# Reading substitutions in a minibinder against a DUF1330 protein

The target is a DUF1330 domain-containing protein from Pseudomonadota.

Target sequence: MPAYVIGEVKILKPDELGAYGRMVAEAVARYGGRYLARGAEPFVFEGGPAHNVLLIEFPDGETARKWYASPEYQAAKKLREGKTNLRLCVIEP

Starting minibinder sequence: GPSPEEKIKTLEKMIEYFEKMSDKEFLELMKRMEKDPNVPSKDPELKKAADHINAASNTVKYLRSKGEAKMDLSLKDKVIEYRKKRIEELKKQ

Folding the sequences together gives this model.
Amino acid sequence: MPAYVIGEVKILKPDELGAYGRMVAEAVARYGGRYLARGAEPFVFEGGPAHNVLLIEFPDGETARKWYASPEYQAAKKLREGKTNLRLCVIEP
Amino acid sequence: GPSPEEKIKTLEKMIEYFEKMSDKEFLELMKRMEKDPNVPSKDPELKKAADHINAASNTVKYLRSKGEAKMDLSLKDKVIEYRKKRIEELKKQ
Repeated sequence: MPAYVIGEVKILKPDELGAYGRMVAEAVARYGGRYLARGAEPFVFEGGPAHNVLLIEFPDGETARKWYASPEYQAAKKLREGKTNLRLCVIEP
Repeated sequence: GPSPEEKIKTLEKMIEYFEKMSDKEFLELMKRMEKDPNVPSKDPELKKAADHINAASNTVKYLRSKGEAKMDLSLKDKVIEYRKKRIEELKKQ
């Protein structure tokens, strides 16, 4: 059953996120994930201003957790330090 | 992390890369990135420039979230203007 990684991202230094973007995409692909949204601007019905939306589909929740803990993702994560504010979680609907 | 001089060099290369692309080609690339967030991984020519393309896509998202750019033919000029501003800021460090 698919799992979905959901992110809320505020971009702070967009010009410094090129290598991060490549590396995180490589890590997602390595673990069989695919982006359904990658920094999409939401249309807000309620709740005030929103940040850009990240949505990644994985084969299952175990794989999503392995991706997050992976050396590949953790290396990419270091590259975004100070360049984004990110809230990141996974659901298994 | 990179020195200010290294960041400036990277920004100059990013400006140079996109100066060869028409306004229409740039806009269509950014629209393509919005429609399929996995595009740089799928296209061999875009994969070679993935860092540049990811940085441009993030810059577009950043500027649009601030109301400073729209998805129209002015888009490339807005991204280049942002990068030139960043270069000037880095020279003050």

Every structure and binding effect described here is a computer prediction, not a measurement.

## p.Asp51Ile, p.Asn54Tyr and p.Arg86Lys

In the binder's third helix, Asp51 forms a salt bridge with target Arg22, and Asn54 lies against target Gly18 and Gly21. In its fourth, Arg86 pairs with target Asp15 and Glu16. Do these substitutions make a weaker binder?

Yes, far weaker by prediction, so the starting design remains the running best. The candidate cannot be placed reliably on the target. Losing the charge at 51 may contribute, but no substitution can be singled out.

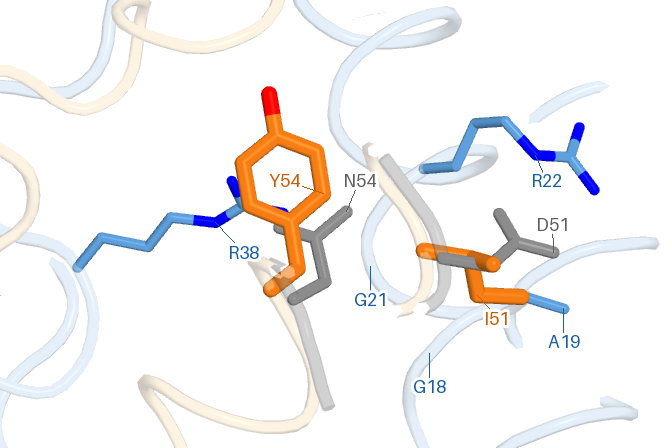
Substitutions p.Asn54Tyr and p.Asp51Ile are overlaid on the earlier pose near target Gly18, Gly21 and Arg22, with old side chains gray, new ones orange and target residues blue. Here and below, any dashes link polar atoms that lie close in one sampled model; the text follows the consensus of the predictions, so the two can differ.

## p.Leu11Ala, p.Thr59Ser and p.Arg86Asp

Binder Leu11, in the first helix, touches target Asp15; binder Thr59, in the third, touches target Pro14; and binder Arg86 pairs with target Asp15 and Glu16. Briefly, what do these substitutions do to binding?

They impair predicted binding severely, and no dependable pose emerges. An aspartate facing acidic residues plausibly repels them, although shortening the other side chains could also matter.

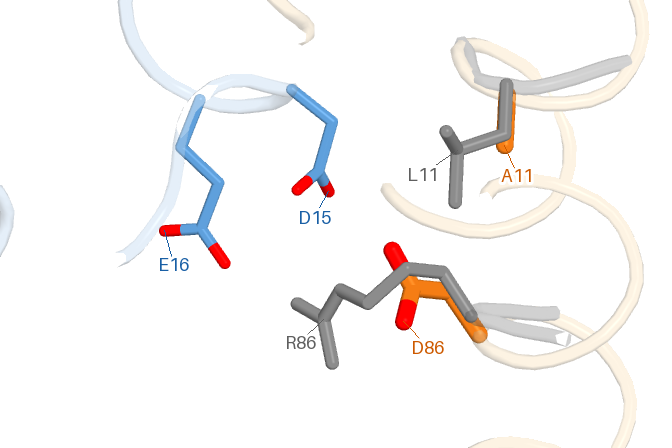
Substitutions p.Arg86Asp and p.Leu11Ala are overlaid on the earlier pose beside target Asp15 and Glu16.

## p.Tyr62Trp

Tyr62, in the binder's third helix, rests against target Ile11 and Pro14. How would binding shift with tryptophan here?

It would likely weaken, according to the model. Tryptophan keeps those partners and hydrogen-bonds to the Ile11 backbone, but binder Thr59 loses touch with target Pro14. The larger ring may disturb the neighbouring fit.

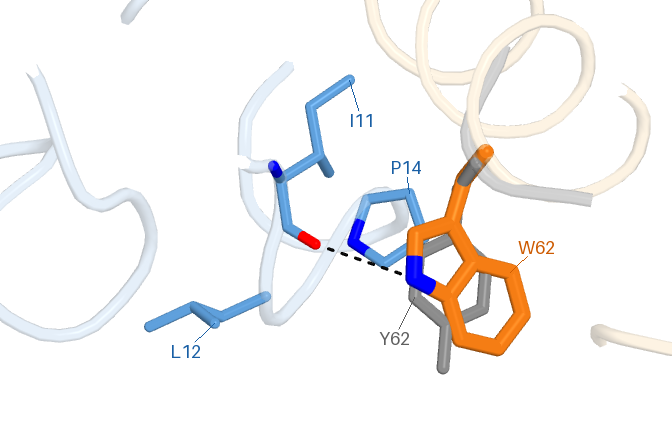
Substitution p.Tyr62Trp appears with target Ile11, Leu12 and Pro14.

## p.Asp51Phe

Binder Asp51 sits against target Gly18 and Ala19 while pairing with target Arg22. Is there any binding penalty from phenylalanine?

Yes, a large predicted penalty. The ring still meets Gly18 and Ala19, but the salt bridge disappears, and binder Asn38 lets go of target Tyr35. New hydrogen bonds elsewhere, to target Arg38, apparently cannot replace the charge pair.

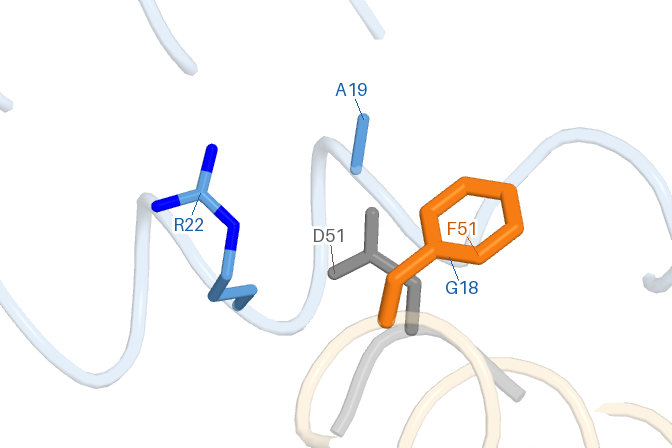
Substitution p.Asp51Phe appears with target Gly18, Ala19 and Arg22.

## p.Thr59Trp

Binder Thr59 sets a small, branched side chain against target Pro14. How does tryptophan affect the thermodynamic favourability of binding?

Computed favourability drops sharply. Tryptophan touches Pro14 and hydrogen-bonds to target Asp15, yet binder Lys7 loses its salt bridge with target Glu16. Making room for the ring probably costs more than it earns.

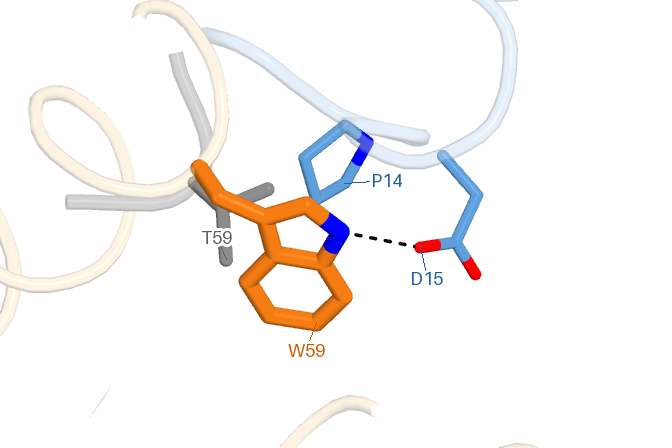
Substitution p.Thr59Trp is shown beside target Pro14 and Asp15.

## p.Thr59Tyr

This candidate replaces the same binder threonine, next to target Pro14, with tyrosine. Does that make a weaker binder?

Yes, a much weaker one in the prediction. Tyrosine reaches target Pro14 and Asp15, but binder Tyr82 loses its hydrogen bond to Asp15, and binder Asn38 leaves target Tyr35. Both aromatic results suggest that space here is limited.

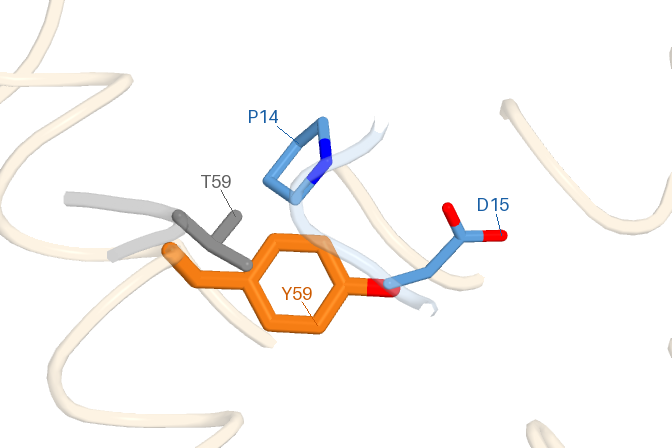
Substitution p.Thr59Tyr is shown beside target Pro14 and Asp15.

## p.Leu11Gly, p.Asn38Ser and p.Tyr62Arg

Binder Leu11 touches target Asp15, the binder's loop residue Asn38 hydrogen-bonds to the backbone of target Tyr35, and binder Tyr62 covers target Ile11 and Pro14. In short, what happens to binding?

It is predicted to suffer badly, with no trustworthy pose. Glycine may loosen the first helix, and arginine brings charge to a nonpolar patch, but their effects cannot be separated.

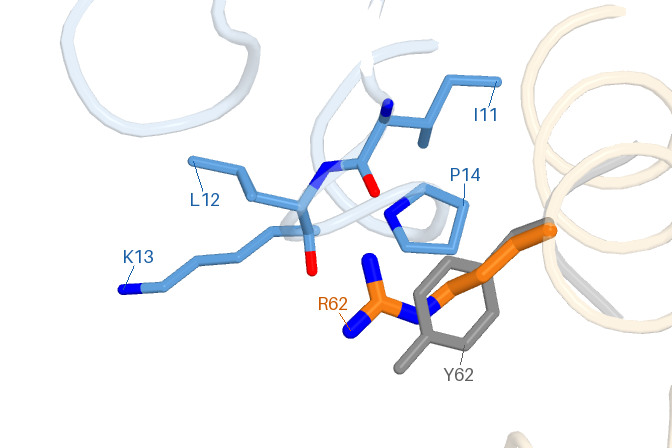
Substitution p.Tyr62Arg is overlaid on the earlier pose near target Ile11 through Pro14.

## p.Leu90Phe

Leu90, in the binder's fourth helix, has no consistent contact with the target. How would binding shift with phenylalanine?

It is predicted to strengthen, and this candidate becomes the running best. Phe90 only grazes target Asp15 and Glu16. Elsewhere, binder Pro37 and Asn38 meet target Ala25, Asn38 leaves target Tyr35, and binder Asn54 reaches target Arg22. The benefit may be indirect, since the ring's own contacts hardly explain it.

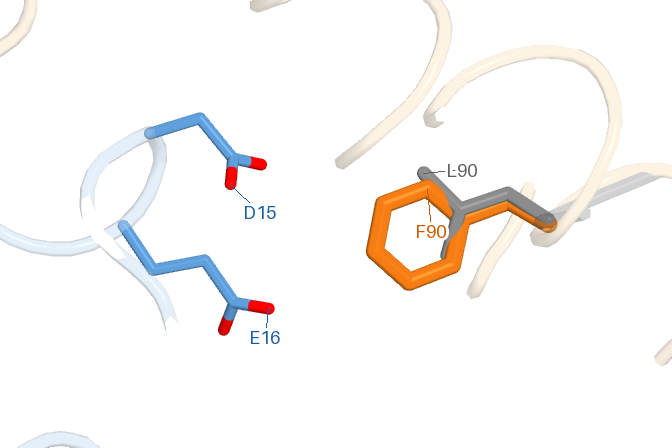
Substitution p.Leu90Phe appears with target Asp15 and Glu16.

## p.Asp51Met

In the new running best, binder Asp51 still touches target Gly18 and Ala19 and pairs with target Arg22. Does flexible methionine carry a binding penalty?

Yes, a heavy computed one. Methionine retains only Gly18, and binder Ala50 also loses Arg22. A new salt bridge from binder Arg64 to target Glu41 seems a poor exchange.

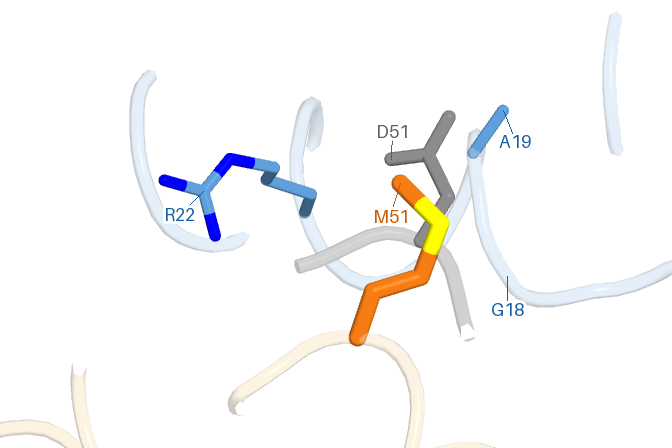
Substitution p.Asp51Met is drawn with target Gly18, Ala19 and Arg22.

## p.Tyr82Ser

From the binder's fourth helix, Tyr82 lies against target Pro14 and Asp15, hydrogen-bonding to the latter. How does serine affect the favourability of binding?

It falls steeply in the model. Serine makes no lasting target contact, and the binder shifts position. Although it keeps a hydroxyl, it probably lacks the reach and surface that tyrosine supplies.

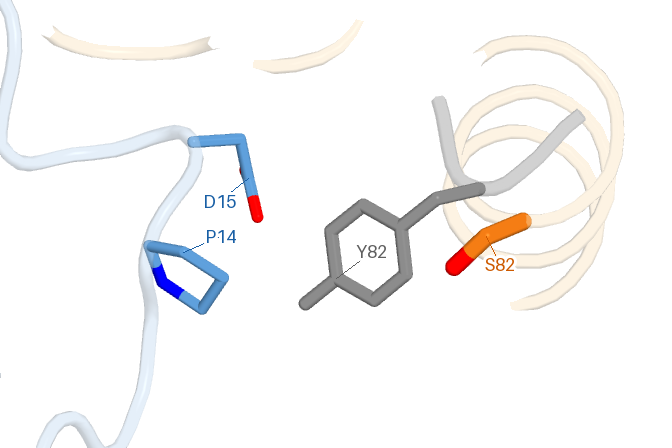
Substitution p.Tyr82Ser is drawn with target Pro14 and Asp15.

## p.Thr59Val

Binder Thr59, against target Pro14, now trades its hydroxyl for a methyl group. Does valine make a weaker binder?

No, predicted binding is about unchanged, and threonine stays. Valine touches target Pro14 and Asp15, while Asp15 gains a salt bridge with binder Arg83 and loses contact with binder Tyr82. Size seems to matter more than polarity at 59.

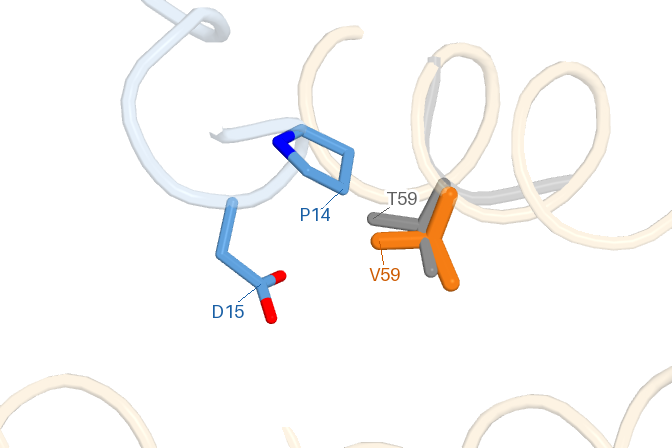
Substitution p.Thr59Val is shown beside target Pro14 and Asp15.

## p.Asp51Ala

Alanine removes the carboxylate that binder Asp51 offers target Arg22. Briefly, what is the effect on binding?

Modelled binding is greatly impaired. Alanine merely brushes Arg22, and the surrounding contacts change as they do with methionine. Aromatic, flexible and small replacements all fare badly, which points to the missing negative charge as the shared cause.

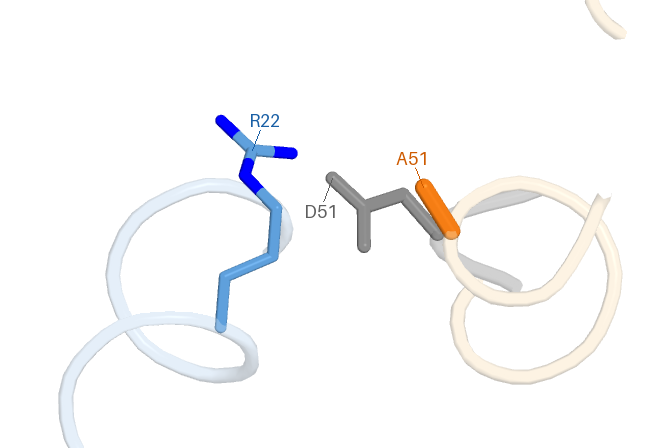
Substitution p.Asp51Ala appears near target Arg22, with the old binder overlaid on the new pose.

## p.Lys61Ile

Lys61, in the binder's third helix, touches target Gly39 and hydrogen-bonds to the backbone of target Arg38, close to that residue's positive charge. How would binding shift with isoleucine?

It is expected to strengthen, and p.Lys61Ile joins p.Leu90Phe in the running best. Isoleucine nestles against target Ile11, Arg38, Gly39 and Asn52. Broader packing and relief from charge repulsion probably outweigh the lost hydrogen bond.

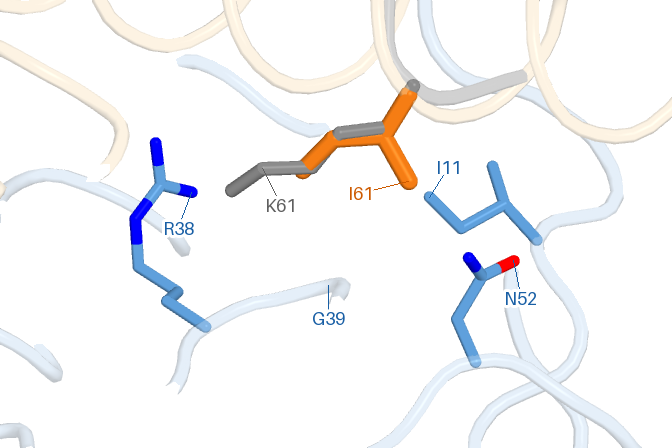
Substitution p.Lys61Ile appears with target Ile11, Arg38, Gly39 and Asn52.

## p.Ser65Lys

A turn further along the binder helix, Ser65 skims target Glu41 and Asn52. Any binding penalty from lysine?

None is predicted, and no bonus either, so the running best stands. Lysine forms a salt bridge with Glu41 and a hydrogen bond to the backbone of target Ala50. The cost of immobilising and dehydrating lysine may cancel those gains.

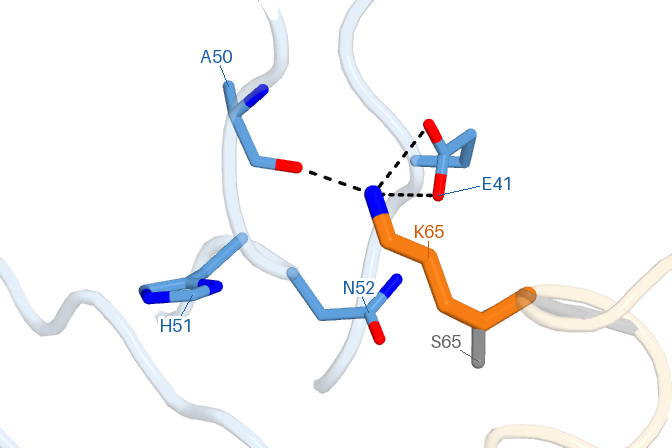
Substitution p.Ser65Lys appears with target Glu41, Ala50, His51 and Asn52.

## p.Asn38Met

In the binder's loop, Asn38 now touches target Ala25 and hydrogen-bonds to its backbone. How does methionine affect the favourability of binding?

Computed favourability is essentially unaffected, and the substitution is not kept. Methionine lies along target Ala25, Glu26 and Ala29, apparently trading the hydrogen bond for packing of similar value.

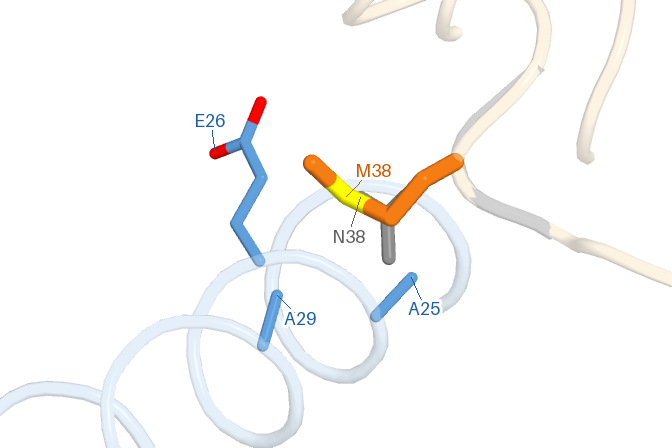
Substitution p.Asn38Met is drawn with target Ala25, Glu26 and Ala29.

## p.Asn54Ala, p.Asn58Tyr and p.Ile61Met

Along the binder's third helix, Asn54 touches target Gly18, Gly21 and Arg22; Asn58 touches target Pro14 and Leu17; and Ile61 touches target Ile11, Arg38, Gly39 and Asn52. Do these substitutions make a weaker binder?

No, predicted binding is about the same, and none is carried forward. Tyr58 adds target Tyr20 and Gly21, while Ala54 gives up Arg22 and Met61 gives up Asn52. Gains may offset losses, or each change may matter little.

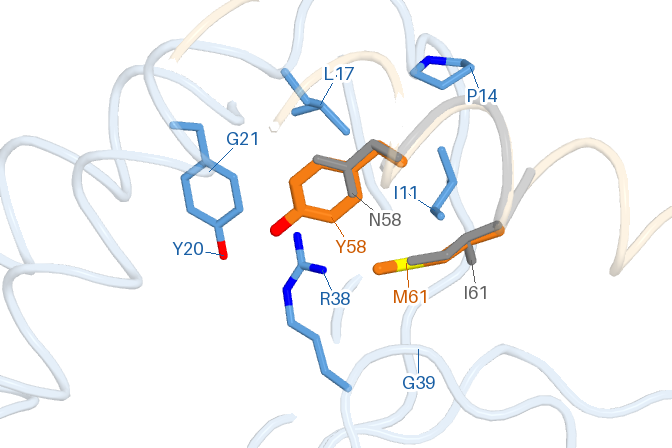
Substitutions p.Asn58Tyr and p.Ile61Met appear with target Ile11, Pro14, Leu17, Tyr20 and Arg38.

## p.Asn54Gln, p.Ser65Lys and p.Arg83Phe

Binder Asn54 rests on target Gly18, Gly21 and Arg22, and binder Ser65 skims target Glu41 and Asn52. Arg83, in the binder's fourth helix, has no regular target partner. In brief, what do these substitutions do to binding?

They improve predicted binding, and all enter the running best. Gln54 keeps the old contacts and hydrogen-bonds to target Arg38, Lys65 again engages target Glu41 and Ala50, and Phe83 lies against target Asp15. Binder Tyr82 loses its hydrogen bond to Asp15. Since p.Ser65Lys alone changes little, the gain probably involves one or both of the others, perhaps in concert with it.

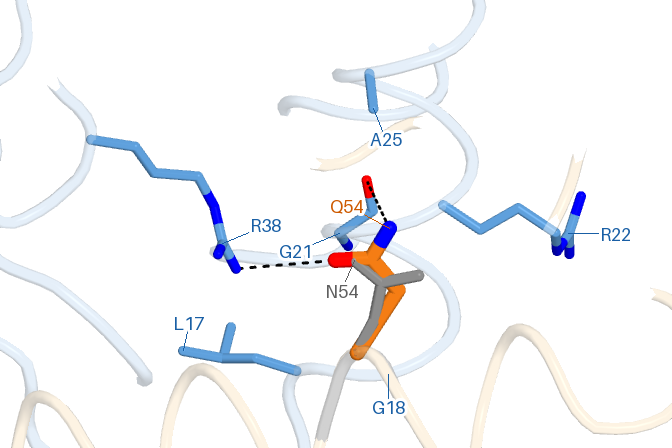
Substitution p.Asn54Gln appears with target Gly18, Gly21, Arg22 and Arg38.

## p.Phe83Tyr

Binder Phe83 lies against target Asp15. How would binding shift if the ring gained a hydroxyl?

By prediction it would hardly shift, so phenylalanine stays. Tyrosine makes the same contact, and binder Tyr82 regains its hydrogen bond to Asp15. Either ring seems to serve.

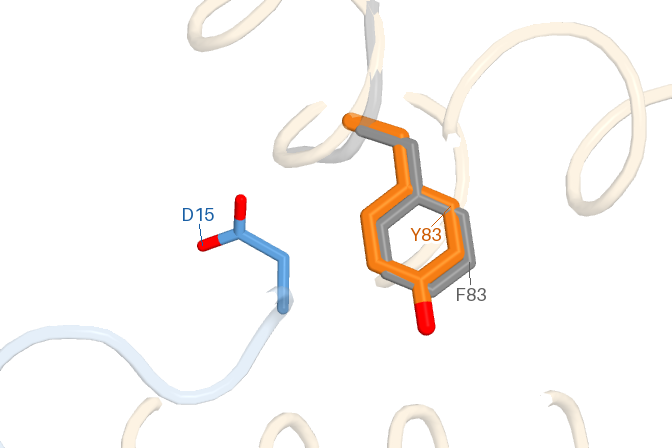
Substitution p.Phe83Tyr is shown beside target Asp15.

## p.Lys35Ile

Lys35, in the binder's second helix, makes only glancing contact with target Tyr35. Is there a binding penalty from isoleucine?

The model shows neither penalty nor bonus, and lysine stays. Isoleucine has no persistent target contact, although binder Ser41 gains packing against target Glu26. Binder position 35 probably contributes little.

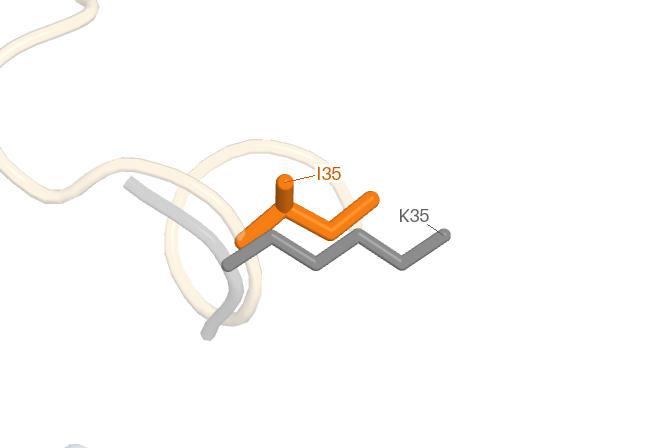
Substitution p.Lys35Ile is shown with no target residue near enough to draw.

## What this target wants from a binder

The overall best design carries p.Asn54Gln, p.Lys61Ile, p.Ser65Lys, p.Arg83Phe and p.Leu90Phe. It is predicted to bind far better than the start, with a confidently modelled interface.

Its sequence is: GPSPEEKIKTLEKMIEYFEKMSDKEFLELMKRMEKDPNVPSKDPELKKAADHIQAASNTVIYLRKKGEAKMDLSLKDKVIEYFKKRIEEFKKQ

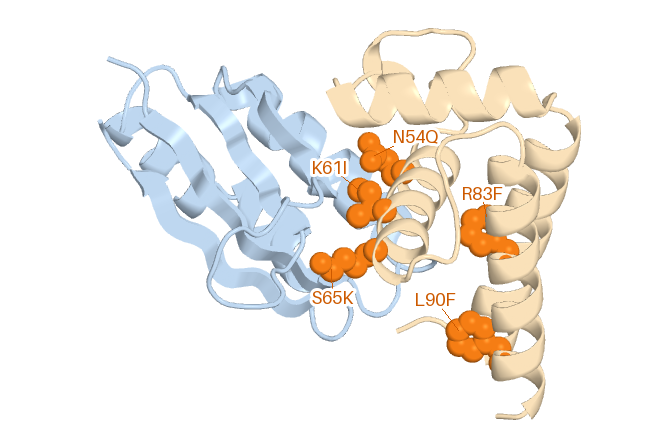
The whole final complex shows the target in pale blue, the binder in pale orange and side chains that differ from the start as orange spheres.

The predictions favour a binder whose third and fourth helices carry most of the interface. The clearest preference is for aspartate at binder position 51, opposite target Arg22. Around target Ile11 and Pro14, they favour tyrosines at binder positions 62 and 82 and a compact threonine or valine at 59. Beside target Arg38, nonpolar isoleucine suits binder position 61 better than lysine. Phenylalanine at binder position 90 also helps, for unclear reasons.

Binder Gln54, Lys65 and Phe83 are supported as a group, with tyrosine an equal option at 83. Binder Lys7 and Arg86 complement the acidic patch at target Asp15 and Glu16, although neither is varied alone. Binder positions 35 and 38 each tolerate the nonpolar replacement tried.

The predictions argue against removing the binder's charge at 51, placing an aromatic ring at 59, enlarging Tyr62 to tryptophan or shrinking Tyr82 to serine. They also favour judging any new hydrogen bond or salt bridge by what the rest of the interface gives up for it.